# Nanobody mutations at the interface with a YokU family protein

## The starting design

The starting design is a 124-residue nanobody whose framework and CDR loops both lie against the target, a YokU family protein from Bacillaceae. All structures and binding outcomes here are predictions, with no measurement behind them.

Target sequence: MQCKWCNSVNAFDSLEPAYWELPDGTRAVEMKDVPSIKCPDCDMVYIEEDMIEKIETHLMLINTKNLGATFTFKEFMDQPTLLKKNYFALNENS

Starting nanobody: QVQLQESGGGLVQAGGSLRLSCAASEHTSSIAMMGWFRQAPGKEREFVAAINWSGGRTYYADSVKGRFTISRDNAKRTQYLQMSSLKPEDTAVYYCAALGPVGSPSSPVYREYWGQGTQVTVSS

Backbone model:
């Protein structure tokens, strides 16, 4: 695939660890197996903008009490979002 | 958290030159790469040039090779794009971009940071 940062065609999908601070600022967590791009030609390993937005948005929507200090991207994305479906149900009643 | 500030865009006649500048916030020791991307109306954002921050190795799109030069000044935390022999097809919004830390500098991966863009218009 094409590397965005050196225009090489030799980039590929990878799964990488990364670290985030929780939105409340109380602790940092390790997320394993984050979908990333690795380029052997410029030696960069990076997470695309859309994936970062997805992760950071989901962090704001979940109850983090159920997460430990270390979890996978899949476990993270499998966390239920707070009240999103209930908001749609409330709109149907009004 | 990396913040990027572009300057130097404007209107120039075909065959002319412009120099774009982009300053990064005070944590440039965590920056892996900086670069420039551009977007013309109705088109996708495209790669223009990038520079490896520590080593200074440069990369260019084929459409700008020989006309554009990317450089850096580590002390000022600033990258530059010297654009020469400009053509009307170089007209676009030019975005400064960087690969920097995800949350912690100890993360083994980077994320993209983007500036707000600066307009470059090349008249015929």
């Amino acid at each position: 695939m094409q590397c965005k940062w050196c225009n090489s065609v030799n980039a590929f999908d990878s799964l990488e660890p990364a670290y985030w601070e929780l939105p409340d600022g109380t602790r940092a967590v390790e997320m394993k197996d984050v979908p990333s791009i690795k380029c052997p030609d410029c030696d960069m390993v990076y997470i695309e903008e859309d994936m970062i937005e997805k992760i950071e948005t989901h962090l704001m929507l979940i109850n983090t009490k159920n997460l430990g200090a270390t979890f996978t991207f899949k476990e993270f994305m499998d966390q239920p979002t707070l009240l999103k479906k209930n908001y749609f149900a409330l709109n149907e009643n009004s | 958290q990396v913040q990027l500030q572009e300057s130097g865009g404007g209107l120039v006649q075909a065959g002319g030159s412009l120099r774009l500048s982009c300053a990064a916030s005070e944590h440039t020791s965590s920056i892996a790469m900086m670069g420039w991307f551009r977007q013309a109306p109705g088109k996708e954002r495209e790669f223009v040039a990038a520079i490896n921050w520590s080593g200074g190795r440069t990369y260019y799109a084929d459409s700008v090779k020989g006309r554009f030069t990317i450089s850096r000044d580590n002390a000022k935390r600033t990258q530059y794009l010297q654009m020469s022999s400009l053509k009307p097809e170089d007209t676009a919004v030019y975005y400064c971009a960087a690969l920097g830390p995800v949350g912690s500098p100890s993360s083994p991966v980077y994320r993209e940071y983007w500036g707000q863009g600066t307009q470059v218009t090349v008249s015929s």

Residues are numbered sequentially along each chain, without an antibody numbering scheme. The nanobody's Met33, Phe37, Phe47, Ala50, Ala97 and Leu99 surround target Trp5. In CDR3, Tyr110 pairs its backbone with target strand residues Val45 and Ile47, and Arg111 forms a salt bridge with target Glu56. Each design is compared with the baseline, the best design up to that point.

## CDR3 along the target's loops and strands

E112K reverses the charge of nanobody Glu112, which forms a salt bridge with target Lys4, hydrogen-bonds to Trp5 and the Glu49 backbone, and lies near the like charge of Glu49. The modelled interface deteriorates sharply, and the mutation is dropped. No reliable pose emerges, possibly because a long, positive side chain is repelled by Lys4.

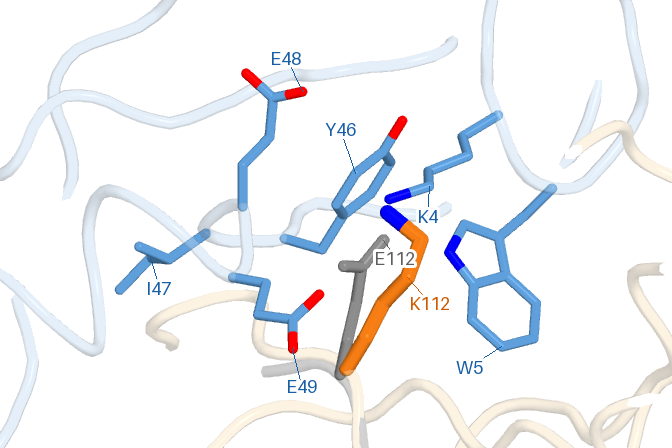
E112K, overlaid on the earlier pose near target Lys4, Trp5 and Glu49, with the old side chain gray, the new one orange and target residues blue. Only one of the repeated predictions is pictured each time, with dashes for its possible hydrogen bonds; the description keeps to bonds found in a majority of the models.

V102A shortens nanobody Val102, which packs against target Trp20 and Ile47. The modelled interface improves, and this design becomes the baseline. Ala102 only grazes the target, while the binder's Val109 gains contact with target Ala18 and its Tyr110 with Tyr46. A smaller residue may let the rest of the loop settle.

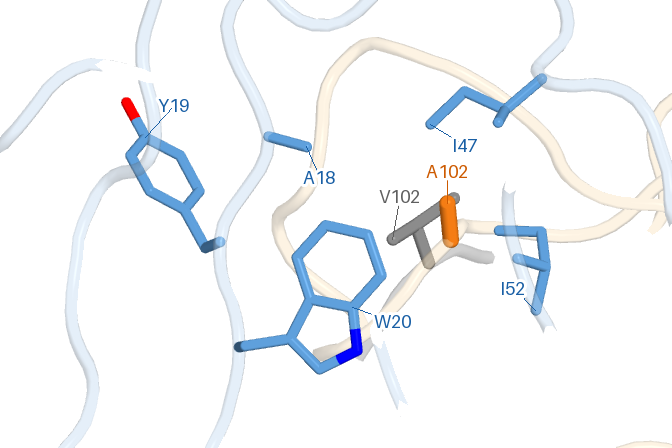
V102A beside target Tyr19, Trp20, Ile47 and Ile52.

L99A trims nanobody Leu99, which rests on target Trp5, Met44 and Tyr46. A large deterioration of the modelled interface follows, so leucine stays. Ala99 reaches only Trp5. Despite some new packing elsewhere, binder Ala32 loses target Met44 and binder Ser104 loses its backbone bond to Tyr19, suggesting that the loops shift unfavorably in this background.

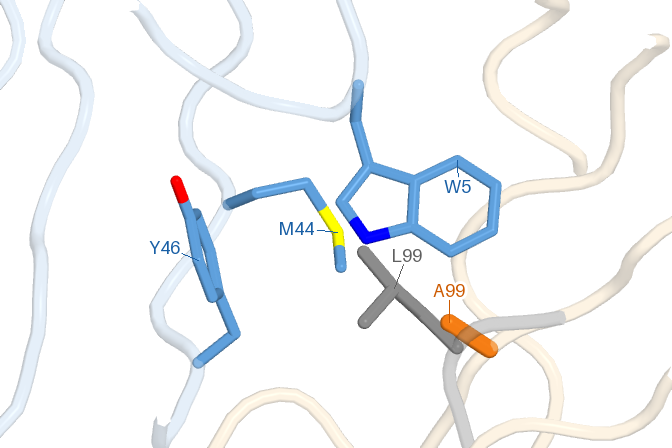
L99A with target Trp5, Met44 and Tyr46.

S107E places an acid at nanobody Ser107, which hydrogen-bonds to the backbone of target Tyr19. The modelled interface deteriorates markedly, and the baseline stands. Glu107 keeps a bond to that backbone and packs on Ala18 and Tyr19, but binder Ser104 loses its backbone bond and Pro108 loses its packing on target Pro17 and Tyr19. The longer side chain probably displaces its neighbors.

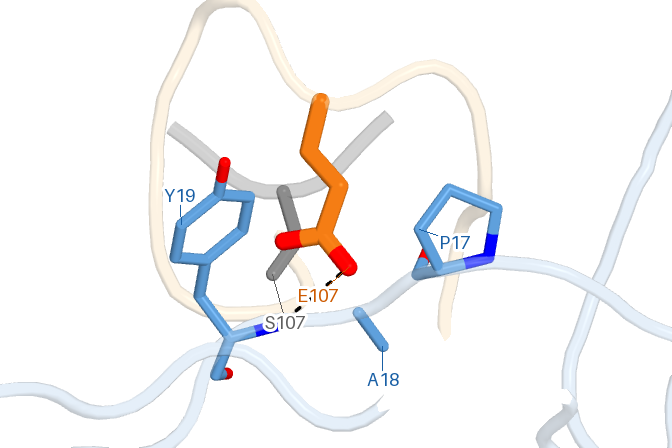
S107E next to target Pro17, Ala18 and Tyr19.

E112T puts a short, neutral residue in place of nanobody Glu112, the salt-bridge partner of target Lys4. Here the modelled interface improves, and the mutation joins V102A in the baseline. Thr112 still packs against and hydrogen-bonds to target Trp5. The salt bridge is evidently dispensable, and neutrality may suit a site flanked by both positive Lys4 and negative Glu49.

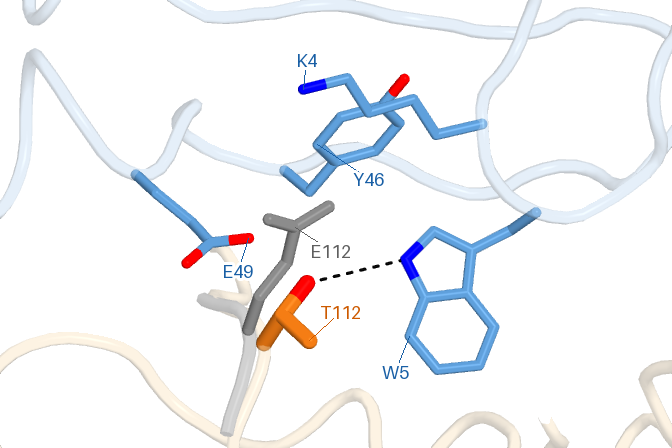
E112T among target Lys4, Trp5, Tyr46 and Glu49.

A102N introduces an amide at nanobody Ala102, which now packs on target Trp20. The modelled interface deteriorates, so alanine is kept. Asn102 makes its own hydrogen bond to the target Tyr19 backbone, but binder Ser104 and Ser107 both lose theirs. The new bond appears to be a poor trade.

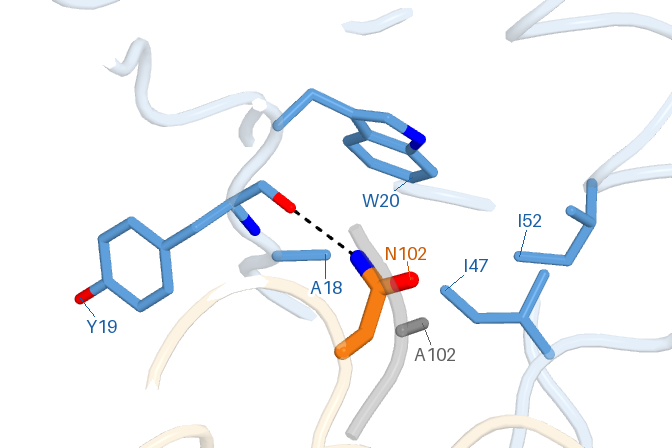
A102N near target Ala18, Tyr19 and Trp20.

## CDR1 and CDR3 around target Trp5, Tyr19 and Met44

M33I replaces the CDR1 methionine that packs against target Trp5 and Met44. The modelled interface deteriorates severely, and the mutation is discarded. The complex has no dependable pose. Isoleucine is also hydrophobic, but it branches near the backbone and may lack the reach and flexibility needed here.

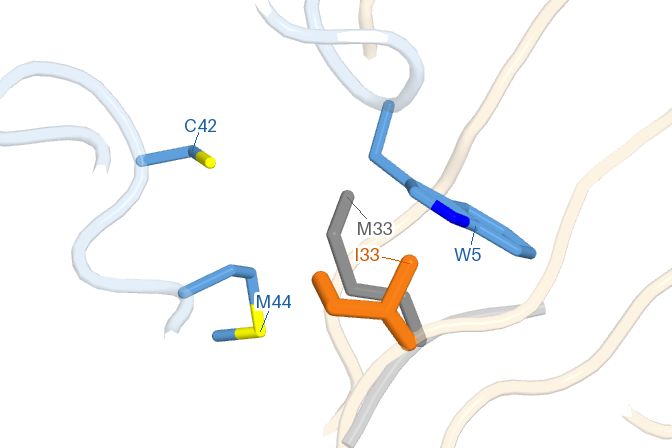
M33I, overlaid on the earlier pose, with target Trp5, Cys42 and Met44.

S107A removes the hydroxyl from nanobody Ser107, a hydrogen-bond partner of the target Tyr19 backbone. The result is a large deterioration of the modelled interface, and serine stays. Ala107 makes only faint contact with Tyr19, and binder Ser104 loses its packing on Trp20. Together with S107E, this suggests that the position needs both small size and a hydrogen-bonding group.

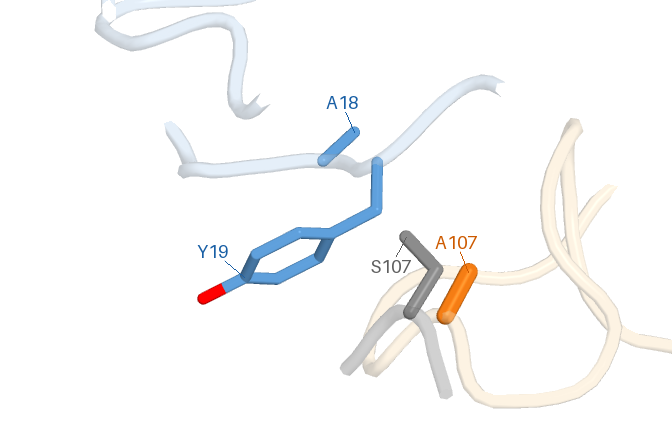
S107A beside target Ala18 and Tyr19.

V109T adds polarity at nanobody Val109, which packs on target Glu16, Ala18 and Val45 through Ile47. The modelled interface holds steady, and valine is retained. The similarly shaped threonine keeps most of this packing, losing Ala18 but bonding to the Pro17 backbone. These changes may offset each other.

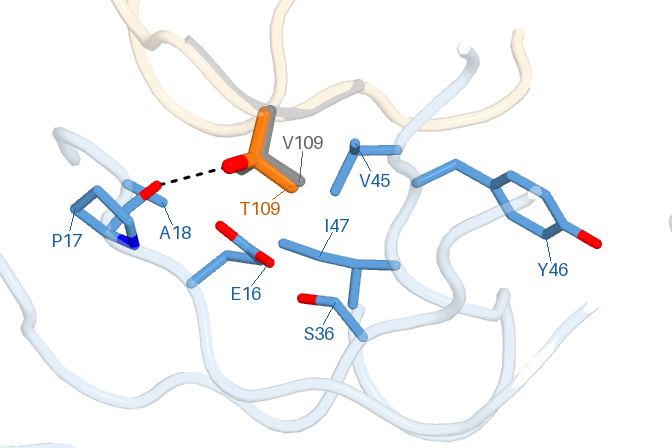
V109T with target Glu16, Pro17, Ala18, Val45, Tyr46 and Ile47.

A32T enlarges CDR1 Ala32, which touches target Met44. With the modelled interface essentially unchanged, the baseline stands. Thr32 packs on the same methionine, so there seems to be room for a slightly larger residue but little to gain.

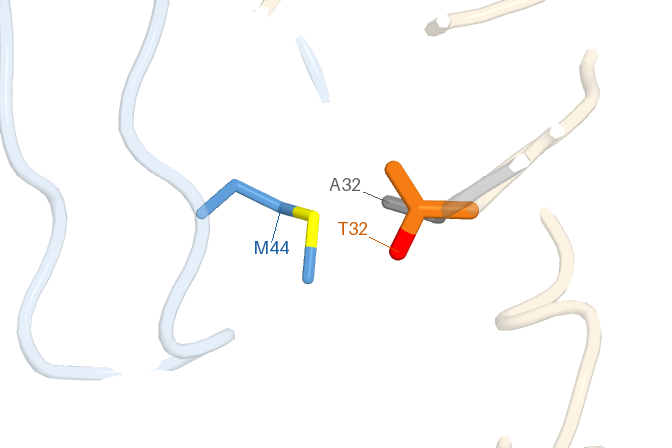
A32T against target Met44.

L99A is now made in the baseline carrying both V102A and E112T, where nanobody Leu99 still contacts target Trp5, Met44 and Tyr46. The modelled interface improves, and the mutation is carried forward. Ala99 again touches only Trp5, and binder Thr112 loses its hydrogen bond to that residue. This time, however, binder Ser104 gains a hydrogen bond to the Tyr19 backbone and Tyr110 regains packing on Met44. The two L99A designs differ only at position 112, so the effect of alanine appears to depend on that residue, perhaps through how CDR3 settles around Trp5.

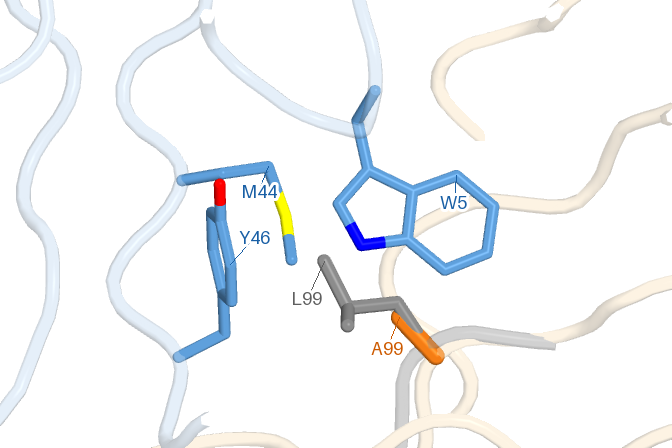
L99A in the Thr112 background, with target Trp5, Met44 and Tyr46.

S106R puts a long, positive side chain at nanobody Ser106, which only brushes target Tyr19. There is no appreciable change in the modelled interface, and the mutation is not kept. Arg106 makes equally little contact and probably faces solvent.

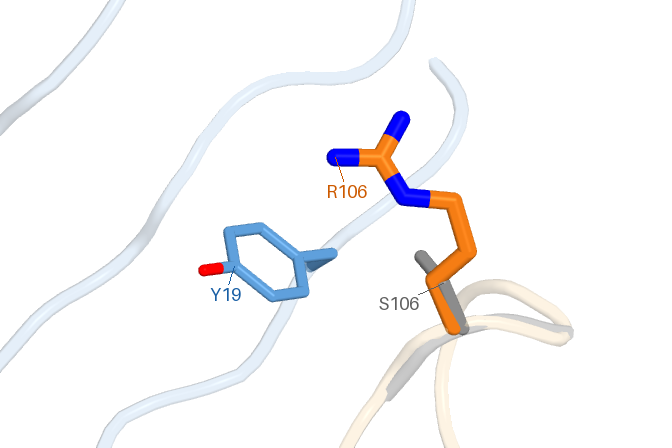
S106R near target Tyr19.

G35N adds a side chain at CDR1 Gly35, which lies at the edge of contact with target Trp5. The modelled interface deteriorates greatly, so glycine remains. No convincing pose is found. Glycine may be leaving space that the tryptophan ring needs.

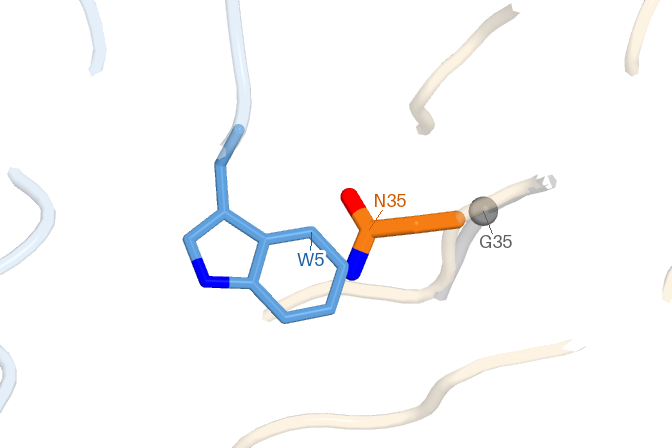
G35N, overlaid on the earlier pose, beside target Trp5.

## The CDR loops near target Trp20, Asp41 and Trp5

S104L makes nanobody Ser104 hydrophobic, at a position that hydrogen-bonds to the target Tyr19 backbone and packs along Tyr19, Trp20 and Glu21. The modelled interface is about as good as before, and serine is retained. Leu104 preserves the backbone-to-backbone bond and reaches target Ala28, while the side-chain bond and binder Gly103's bond to Glu21 disappear. Extra packing may compensate for those losses.

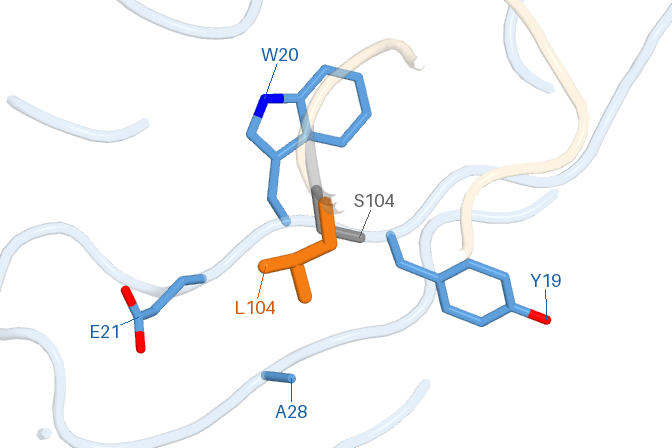
S104L with target Tyr19, Trp20, Glu21 and Ala28.

R57G removes the side chain of CDR2 Arg57, which makes only glancing contact with target Asp41. The modelled interface neither improves nor deteriorates appreciably, leaving the baseline in place. Gly57 has no persistent target contact, so the nearby opposite charges apparently contribute little.

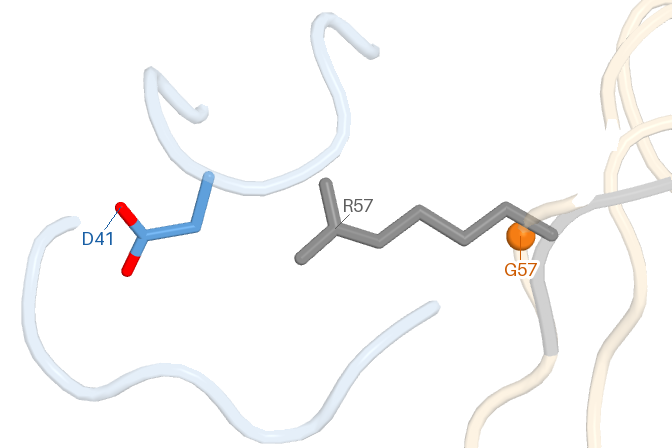
R57G near target Asp41.

A102L adds hydrophobic bulk at nanobody Ala102, against target Trp20. The modelled interface deteriorates, and the mutation is dropped. Leu102 reaches Ile47 and Ile52 as well, but binder Gly103 and Ser104 lose their backbone bonds to target Glu21 and Tyr19. As with asparagine, the larger residue seems to gain contacts at the expense of backbone pairing.

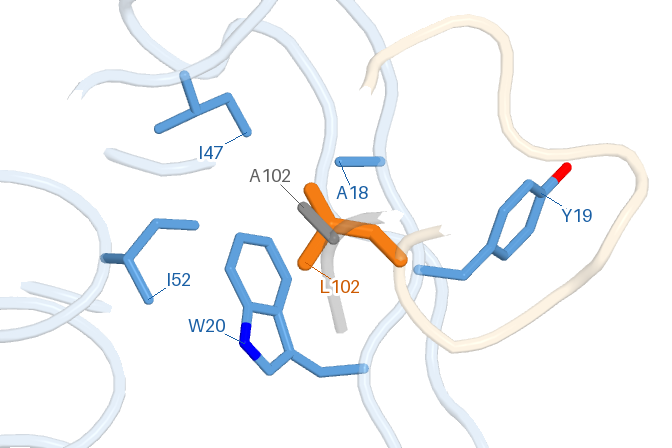
A102L among target Tyr19, Trp20, Ile47 and Ile52.

G35K introduces a long, charged residue at nanobody Gly35, which barely reaches target Trp5. Deterioration of the modelled interface is severe, and glycine is kept. As with asparagine here, the pose cannot be trusted. Crowding of Trp5 would explain both results, and repulsion from target Lys4 may add to this one.

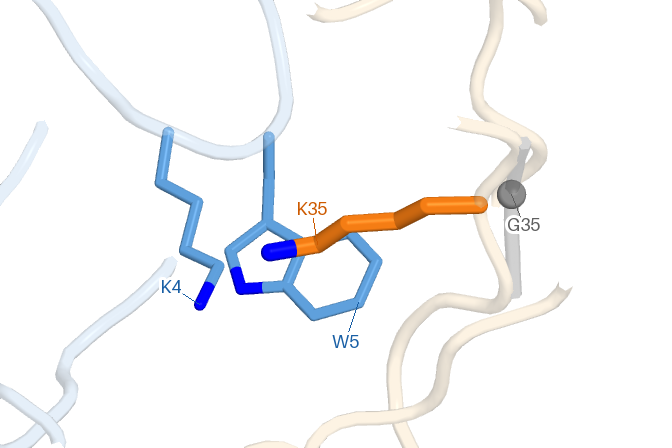
G35K, overlaid on the earlier pose, with target Lys4 and Trp5.

## What the target favors

The best design carries V102A, E112T and L99A. Its interface is predicted with confidence and is greatly improved over that of the starting design.

Final nanobody: QVQLQESGGGLVQAGGSLRLSCAASEHTSSIAMMGWFRQAPGKEREFVAAINWSGGRTYYADSVKGRFTISRDNAKRTQYLQMSSLKPEDTAVYYCAAAGPAGSPSSPVYRTYWGQGTQVTVSS

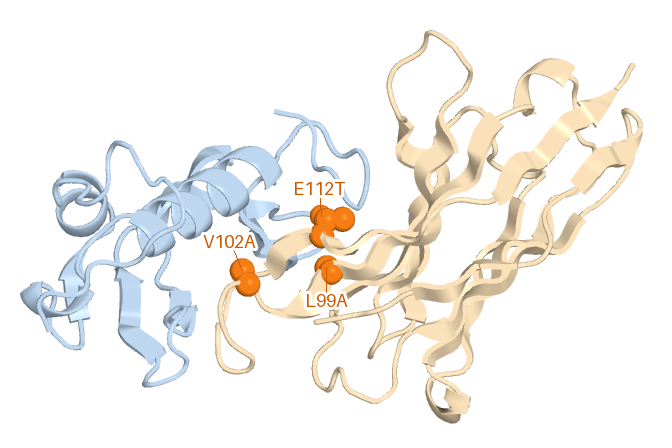
The final complex, with the target pale blue, the nanobody pale orange and the mutated side chains as orange spheres.

The predictions favor a roomy, hydrophobic pocket for target Trp5, lined by the binder's Phe37, Phe47, Ala50, Ala97 and flexible Met33, with glycine at position 35. Beside it, a short, neutral Thr112 is preferred, and in the final model it hydrogen-bonds to target Lys4. Alanine at position 99 is favored with Thr112 but strongly disfavored with Glu112.

They also favor a CDR3 that can reach the target's strand backbones. Binder Gly103 pairs with Glu21, Ser104 with Tyr19, and Tyr110 with Val45 and Ile47. A small Ala102 and the hydroxyl of Ser107 appear to support this arrangement. Binder positions 32, 57, 104, 106 and 109 each tolerate the one substitution tried, without clear benefit.

The changes to avoid, according to the models, are asparagine or lysine at binder position 35, isoleucine at 33, lysine at 112, replacement of Ser107, and larger residues at 102, even when they add contacts of their own.